Antibody recognition of a Butyrivibrio helix-turn-helix protein

The target is a helix-turn-helix (HTH) domain-containing protein from Butyrivibrio, possibly a single domain of it. The binder is an antibody Fv, with each chain numbered sequentially.

Target sequence: MMIRSTDKAARLLCINEYLNTGKNINLQSLADDFGVSKRTIQRDMDEIKAFYANEIVREGKYRNVYFDKRTNSYRLD

Starting design: VH: QVQLQESGPELVKPGASVKISCKASGYISADPLISWVKQSNGKSLEWIGIITFLGGVTNYNQKFKGKATLTVDQASSTAYMQLNSLTSEDSAVYYCVRTLASGREPPYWGQGTTLTVSS VL: DIVLTQSPSSIYASLGERVTLTCKASQDINSLLNWFQQKPGKSPKTLIYRADNLADGVPSRFSGGGSGQDYSLTISSLEFEDIGIYYCLQFLILPYTFGGGTRLEIK

This is the structural model for those sequences.
Amino acid sequence: MMIRSTDKAARLLCINEYLNTGKNINLQSLADDFGVSKRTIQRDMDEIKAFYANEIVREGKYRNVYFDKRTNSYRLD
Amino acid sequence: QVQLQESGPELVKPGASVKISCKASGYISADPLISWVKQSNGKSLEWIGIITFLGGVTNYNQKFKGKATLTVDQASSTAYMQLNSLTSEDSAVYYCVRTLASGREPPYWGQGTTLTVSS
Amino acid sequence: DIVLTQSPSSIYASLGERVTLTCKASQDINSLLNWFQQKPGKSPKTLIYRADNLADGVPSRFSGGGSGQDYSLTISSLEFEDIGIYYCLQFLILPYTFGGGTRLEIK
């Protein structure tokens, strides 16, 4: 399902779903999919990284979003 | 380049409290974690606790619950550790350590804050 | 808590000698292990992060290895400035824990 670029909360949930399914995610592809700028997607990724950083501390176990330069994509460890 | 500057040495009496600061410079706060570590003479390093800048979420080593309180001021890029009800056993060097949640950069250590608790 | 056991507790070695330090975890820590060097009177300095990544500015004679529960730090050719105490740390599960350290001396 294609989500239009109108609701940040829906966009963040969708990106998180992609990460949890193991899909390769890059900034340009996400920007195209949601009809927003790459800078907007970068800010979204920063917020998702912060969420997982808080979860590391709250859950006490390592799990994190990082950018893999070799594949030019964001990944969940 | 990231640098961590801790507050200067402290000489305090038993029963007092102290607040140690750790100011980061060159710091970009995407996913930073700040840990605090105690080093006593003749002893190994002990992890005290960790705090996130972007949510203030904390987790403490059970040994230090009630002794240490961690906070952050995101606007000034400064983390704080308060130590309460000080005794001579709290005399040590205290380090702040900055890491990224990703674990894909090396941890950076502050210079240490020497705390001496004497009567 | 995950226990890290470092061995040996002390090393006395000659300049130019190859030196290997070990760190054994009480469970699999998935290479989430850092190595620090502490020279006398100084704060710790990160040498290796995530088991085998050399931190910027650390000489190439240092290398890290291992996986699972067994990790090592190797100095290919010992230099005088390598004197100090070496610590490992695991960051898989809170509380984070350190090894007891290995003291390195030049004989």

The site on the target runs along a helical stretch from Asp46 to Arg58, through a loop of Gly60, Lys61 and Tyr62, and onto strands bearing Asn64, Val65, Tyr66 and Asp77. All structures and outcomes here are computed, with each predicted complex scored at its interface, and none is measured.

1. The first mutant, heavy D31Y with light F91W, scores above the starting design. In CDR-H1, Asp31 only grazes the target, whereas tyrosine lies against target Lys49, Ala50 and Ala53 and hydrogen-bonds to the backbone of Asp46. A broad ring plausibly suits the flat patch left by these alanines. In CDR-L3, tryptophan rests against target Tyr62, as phenylalanine did. Their separate contributions are unknown, and both replacements are carried forward.

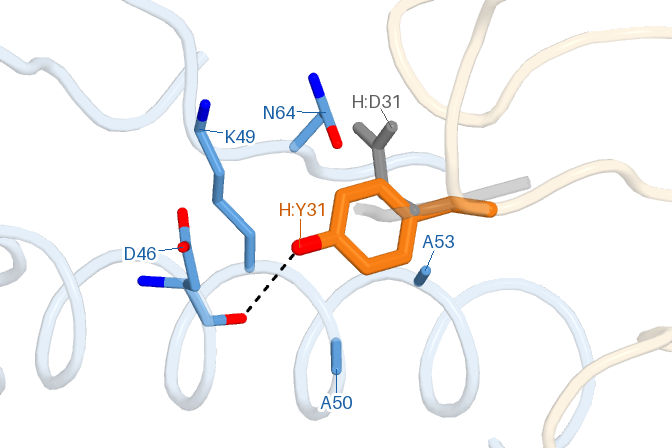
Heavy D31Y beside target Asp46, Lys49, Ala50 and Ala53, with the old side chain gray, the new one orange and target residues blue. Here and below, any dashes link polar atoms that lie close in one sampled model; a bond that most other predictions lack is treated as absent in the text.

2. Heavy G55T with heavy S102D scores far below the best design so far. Before the change, Gly55 in CDR-H2 brushes target Asn54, and the backbone of Ser102 in CDR-H3 hydrogen-bonds to target Tyr62. The mutant cannot be placed reliably on the target, so there are no new contacts to explain the result or implicate either replacement.

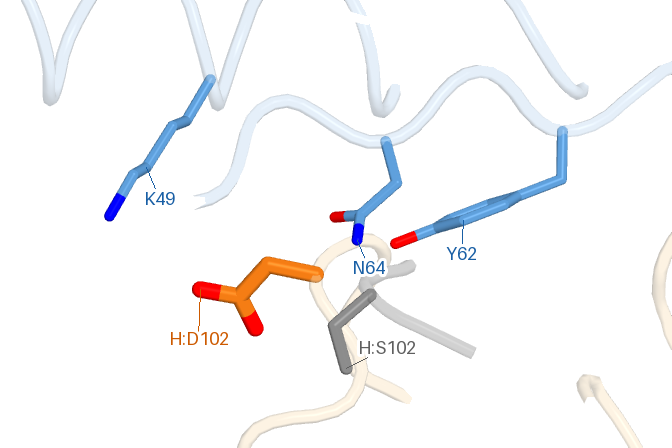
Heavy S102D with target Lys49, Tyr62 and Asn64.

3. Pairing heavy P32S with heavy S102D is predicted to be helpful. Asp102 keeps the backbone hydrogen bond to target Tyr62 and adds a salt bridge and close contact with target Lys49. This charge pairing is a likely benefit, though Ser32, which like the proline has no lasting target contact, may contribute by relaxing CDR-H1. Heavy Tyr31 trades its hydrogen bond to target Asp46 for packing against that residue and leaves Ala53. This mutant becomes the best design so far.

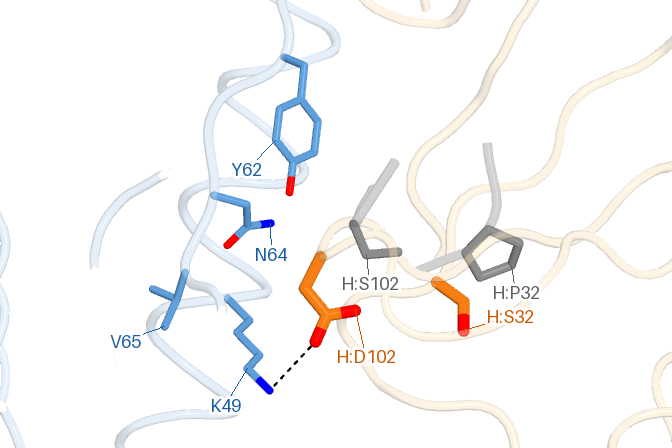
Heavy S102D and P32S with target Lys49, Tyr62, Asn64 and Val65.

4. Heavy I50L and light W91Y together are predicted to be very harmful. Leucine in CDR-H2 still meets target Val57, and tyrosine still meets target Tyr62. CDR-H3, however, loses backbone hydrogen bonds from Ala101 to target Asn64 and from Asp102 to target Tyr62. Even conservative changes in branching or ring size may therefore unsettle a neighboring loop.

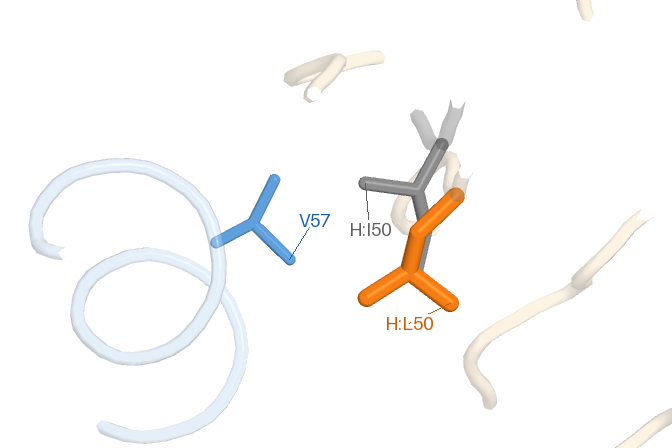
Heavy I50L beside target Val57.

5. The mutant carrying light L32A and Y96F falls far below the best design so far. Leu32 in CDR-L1 lies against target Tyr62, which alanine seems too short to reach. Phenylalanine in CDR-L3 gives up the faint contact of Tyr96 with target Ile56. Light Arg50 also loses its hydrogen bond to target Tyr62 and its contact with Tyr66, suggesting a wider loosening around these rings.

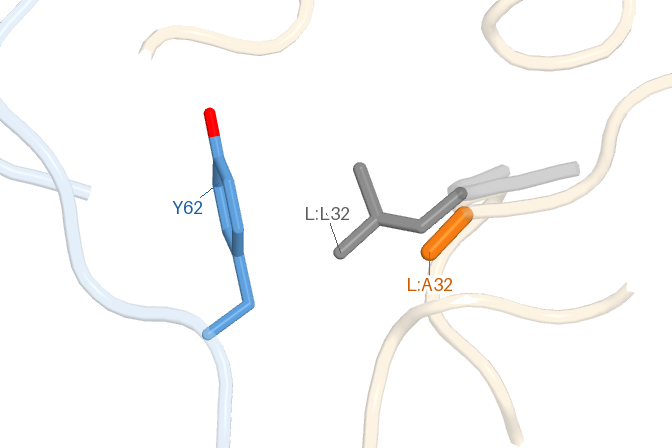
Light L32A beside target Tyr62.

6. With light I93R and L94R in CDR-L3, the design scores far below the best so far. Leu94 fits against target Gly60, and their backbones share a hydrogen bond. Arg94 loses both interactions and bonds to the backbone of target Val57, while heavy Asn59 loses its own bond there. Arg93 abandons the slight contact of isoleucine with target Gly60 and Lys61. Added positive charge may be unwelcome near target Arg58 and Lys61.

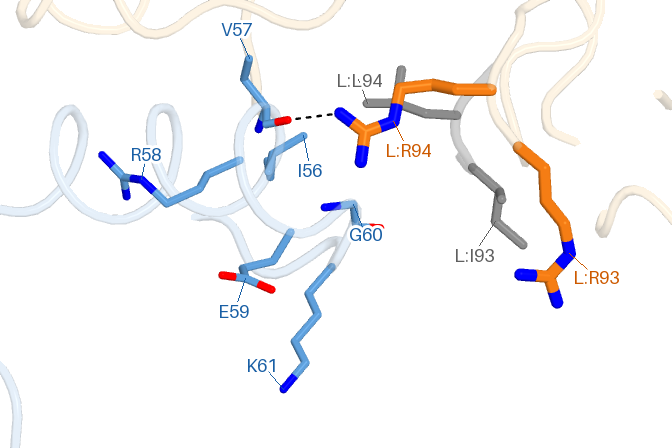
Light L94R and I93R with the target segment from Ile56 to Lys61.

7. Combining heavy G55T with light S31N and L32F is predicted to do substantial harm. Thr55 gains a hydrogen bond to target Asn54, Phe32 takes over the contact of leucine with target Tyr62, and light position 31 stays clear of the target. Elsewhere, heavy Asp102 loses its salt bridge to target Lys49, and heavy Ala101 its bond to target Asn64. The larger ring might displace CDR-H3, but no replacement is isolated.

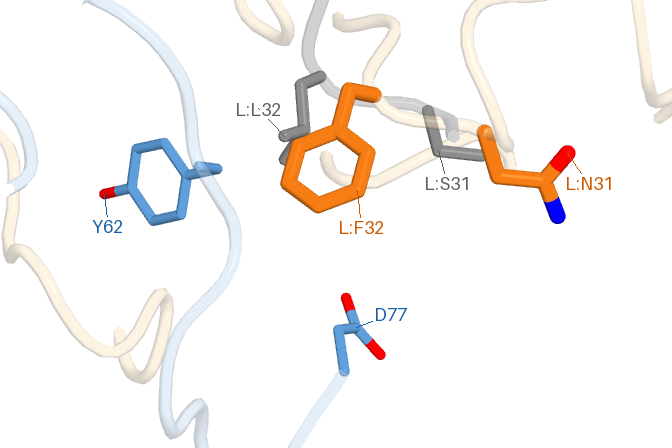
Light L32F and S31N with target Tyr62 and Asp77.

8. Heavy Y31R, heavy D102M and light L32S give a mutant that scores far below the best design so far. Its position on the target is too uncertain to describe. The replacements remove the ring covering the target helix, the carboxylate paired with target Lys49 and the leucine beside target Tyr62. Arginine could also repel Lys49, although this is only a chemical inference.

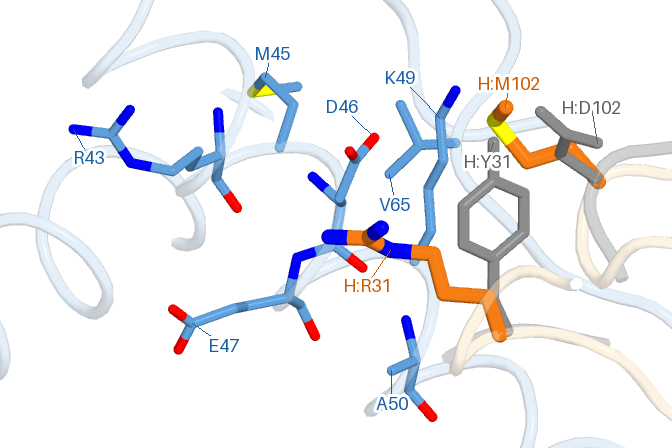
Heavy D102M and Y31R, laid onto the earlier design's pose, with nearby target residues including Asp46, Lys49 and Ala50.

9. Heavy Y31N with heavy L54G is predicted to be harmful. Where tyrosine covers target Asp46, Lys49 and Ala50, asparagine only skims Lys49 and Ala53. Glycine in CDR-H2 removes the marginal contact of Leu54 with target Ala50 and Asn54. The salt bridge from heavy Asp102 to target Lys49 disappears too, which hints that the tyrosine helps position the lysine.

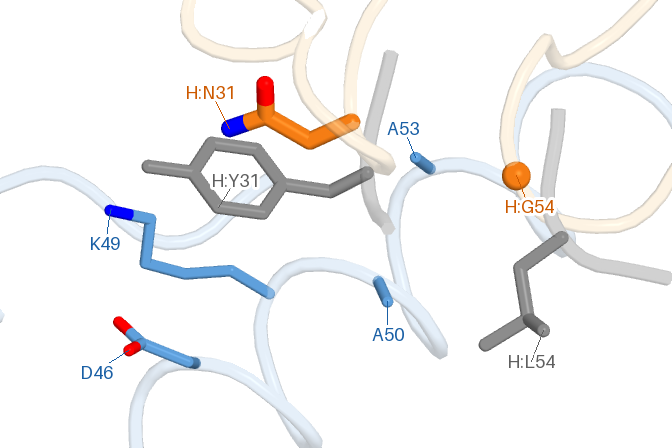
Heavy Y31N and L54G with target Asp46, Lys49, Ala50 and Ala53.

10. A mutant with heavy A30N, light L32D and light Y96P scores below the best design so far. In CDR-H1, Ala30 grazes target Ala50, and asparagine extends this only to equally faint contacts with Asp46 and Glu47. Asp32 loses the contact with target Tyr62, probably because a short, charged side chain is a poor partner for a ring. Pro96 no longer reaches target Ile56, and heavy Asp102 loses its backbone bond to target Tyr62.

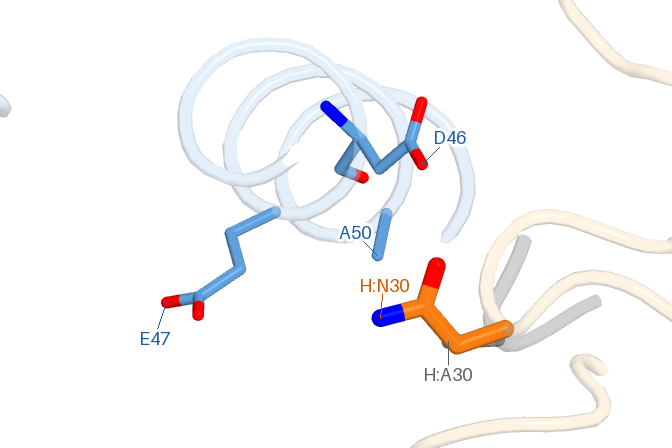
Heavy A30N beside target Asp46, Glu47 and Ala50.

11. The prediction for heavy Y31A with light I93L and L94T is strongly harmful. The light chain gains contacts: Leu93 settles against target Lys61, and Thr94 keeps the interactions of leucine with target Gly60 while adding a hydrogen bond to its backbone. Ala31, however, leaves only a trace of contact with the target helix, at Ala53, and heavy Asp102 again parts from target Lys49. These losses appear to outweigh the gains.

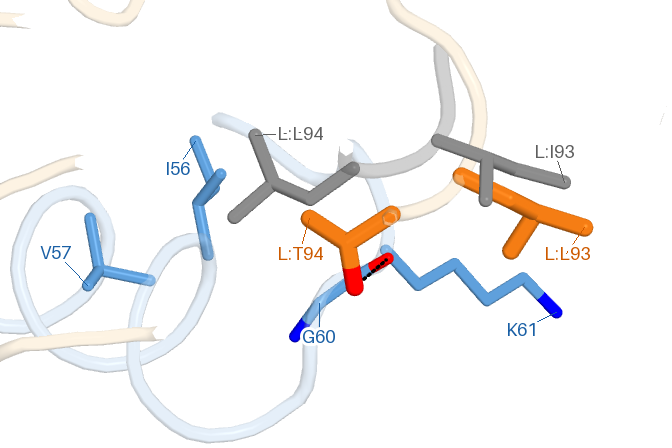
Light L94T and I93L with target Ile56, Val57, Gly60 and Lys61.

12. Light I93R with light L94Y scores far below the best design so far. No dependable arrangement of the complex emerges, so the fate of the backbone bond between position 94 and target Gly60 is unknown. Arg93 is shared with mutant 6 and may be unfavorable near target Lys61, but both mutants also put a larger residue in place of Leu94.

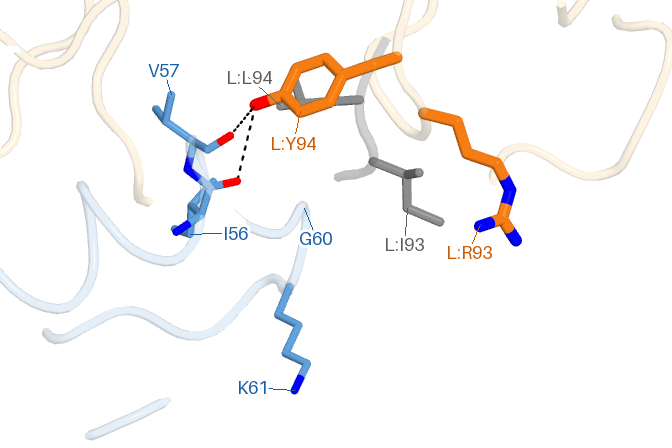
Light L94Y and I93R with target Ile56, Val57, Gly60 and Lys61.

13. Replacing heavy Val57 and light Leu94, through V57A and L94M, is predicted to be harmful. Methionine preserves the interactions with target Gly60 and also reaches target Ile56 and Val57. In CDR-H2, valine spans target Asn54, Val57 and Arg58, whereas alanine meets only Val57. Heavy Tyr31 also withdraws from target Ala50. Thinner coverage of the helix may cost more than methionine supplies.

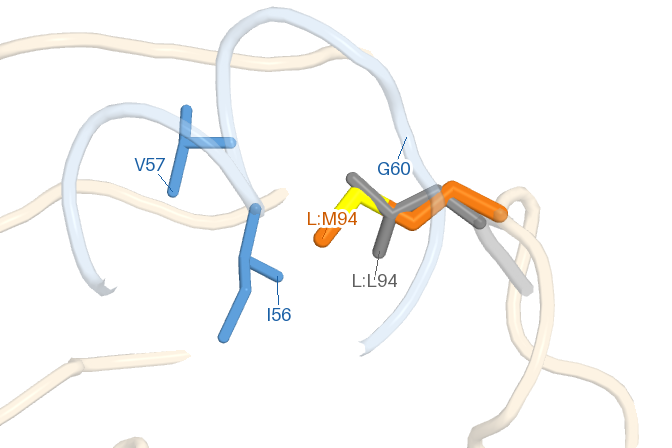
Light L94M beside target Ile56, Val57 and Gly60.

14. Heavy G103I with light L92N lands far below the best design so far. In CDR-H3, isoleucine turns a glancing contact with target Tyr62 into packing and a backbone hydrogen bond, but neighboring Asp102 loses its bonds to target Tyr62 and Lys49. In CDR-L3, Leu92 lies along target Lys61 and pairs its backbone with that of Tyr62, while asparagine merely brushes Gly60. Either disruption could account for the decline.

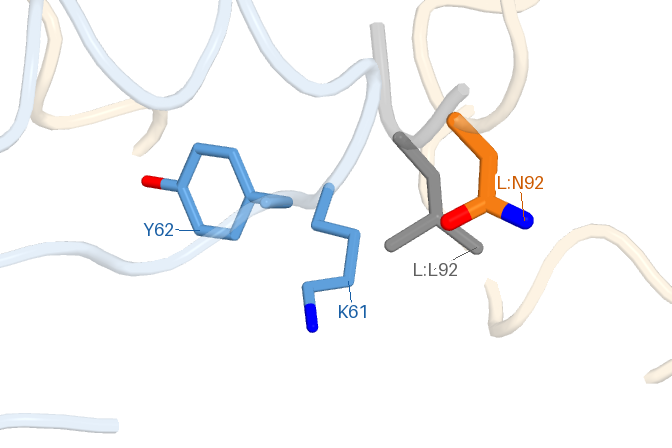
Light L92N beside target Lys61 and Tyr62.

15. The mutant with heavy Y31F and light L92I scores below the best design so far. Phenylalanine keeps the contact with target Lys49 but not those with Asp46 and Ala50, so the tyrosine hydroxyl may help seat the ring. Isoleucine retains the backbone bond to target Tyr62 but loses the contact with Lys61, perhaps because it branches closer to the backbone than leucine.

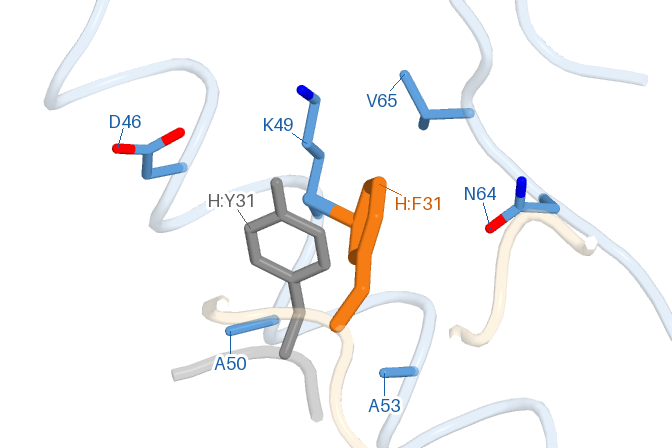
Heavy Y31F with target Asp46, Lys49, Ala50 and Asn64 among the surrounding residues.

16. Together, heavy G55T, T99S and R104S are predicted to be helpful and are carried forward. Thr55 hydrogen-bonds to target Asn54, which glycine only brushes. In CDR-H3, position 99 has no lasting target contact before or after. Arg104 rests against target Tyr66 and Phe67 but sits near the like charge of Lys69, and serine gives up the contacts along with the likely repulsion. Heavy Asp102 gains contact with target Asn64. No replacement can be credited alone, and the presence of G55T in mutants 2 and 7 shows that its value cannot be judged apart from its context.

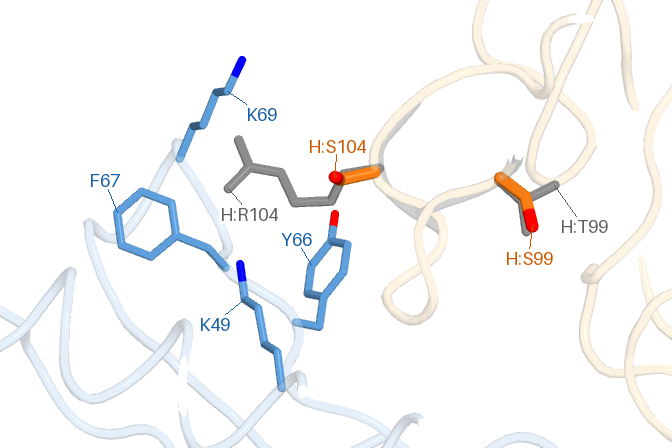
Heavy R104S and T99S with target Lys49, Tyr66, Phe67 and Lys69.

Mutant 16 is the best design overall, scoring far above the start with a confidently predicted interface. It carries heavy D31Y, P32S, G55T, T99S, S102D and R104S, and light F91W.

Final design: VH: QVQLQESGPELVKPGASVKISCKASGYISAYSLISWVKQSNGKSLEWIGIITFLTGVTNYNQKFKGKATLTVDQASSTAYMQLNSLTSEDSAVYYCVRSLADGSEPPYWGQGTTLTVSS VL: DIVLTQSPSSIYASLGERVTLTCKASQDINSLLNWFQQKPGKSPKTLIYRADNLADGVPSRFSGGGSGQDYSLTISSLEFEDIGIYYCLQWLILPYTFGGGTRLEIK

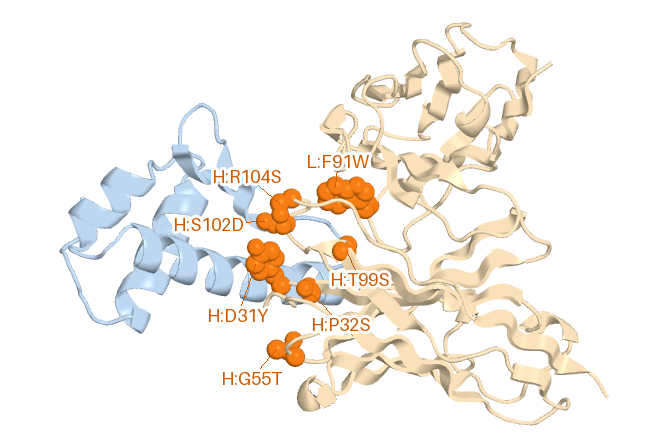
The whole final complex, with the target pale blue, the binder pale orange and side chains that differ from the start as orange spheres.

Along the target helix, the predictions favor tyrosine at heavy 31 over Asp46, Lys49 and Ala50, and aspartate at heavy 102 to pair with Lys49. Target Val57 suits the branched side chains of heavy Ile50, Thr52 and Val57, with heavy Asn59 bonding to its backbone. Target Asn54 accepts a hydrogen bond from heavy Thr55.

At the target loop, the favored arrangement surrounds Tyr62 with light Leu32 and Trp91, while light Leu92 and Leu94 pair their backbones with Tyr62 and Gly60. Light Arg50 hydrogen-bonds to target Tyr62 and forms a salt bridge with Asp77, and the CDR-H3 backbone bonds to target Tyr62 and Asn64.

The predictions disfavor designs that shrink heavy Tyr31 or Val57, put small or polar residues at light 32, or bring arginine toward target Lys61, and they may favor keeping positive charge away from target Lys69. Because the replacements come in combinations, these preferences remain inferences. The recurring caution is to avoid gaining a local contact at the expense of the Lys49 salt bridge or the backbone bonds around Tyr62.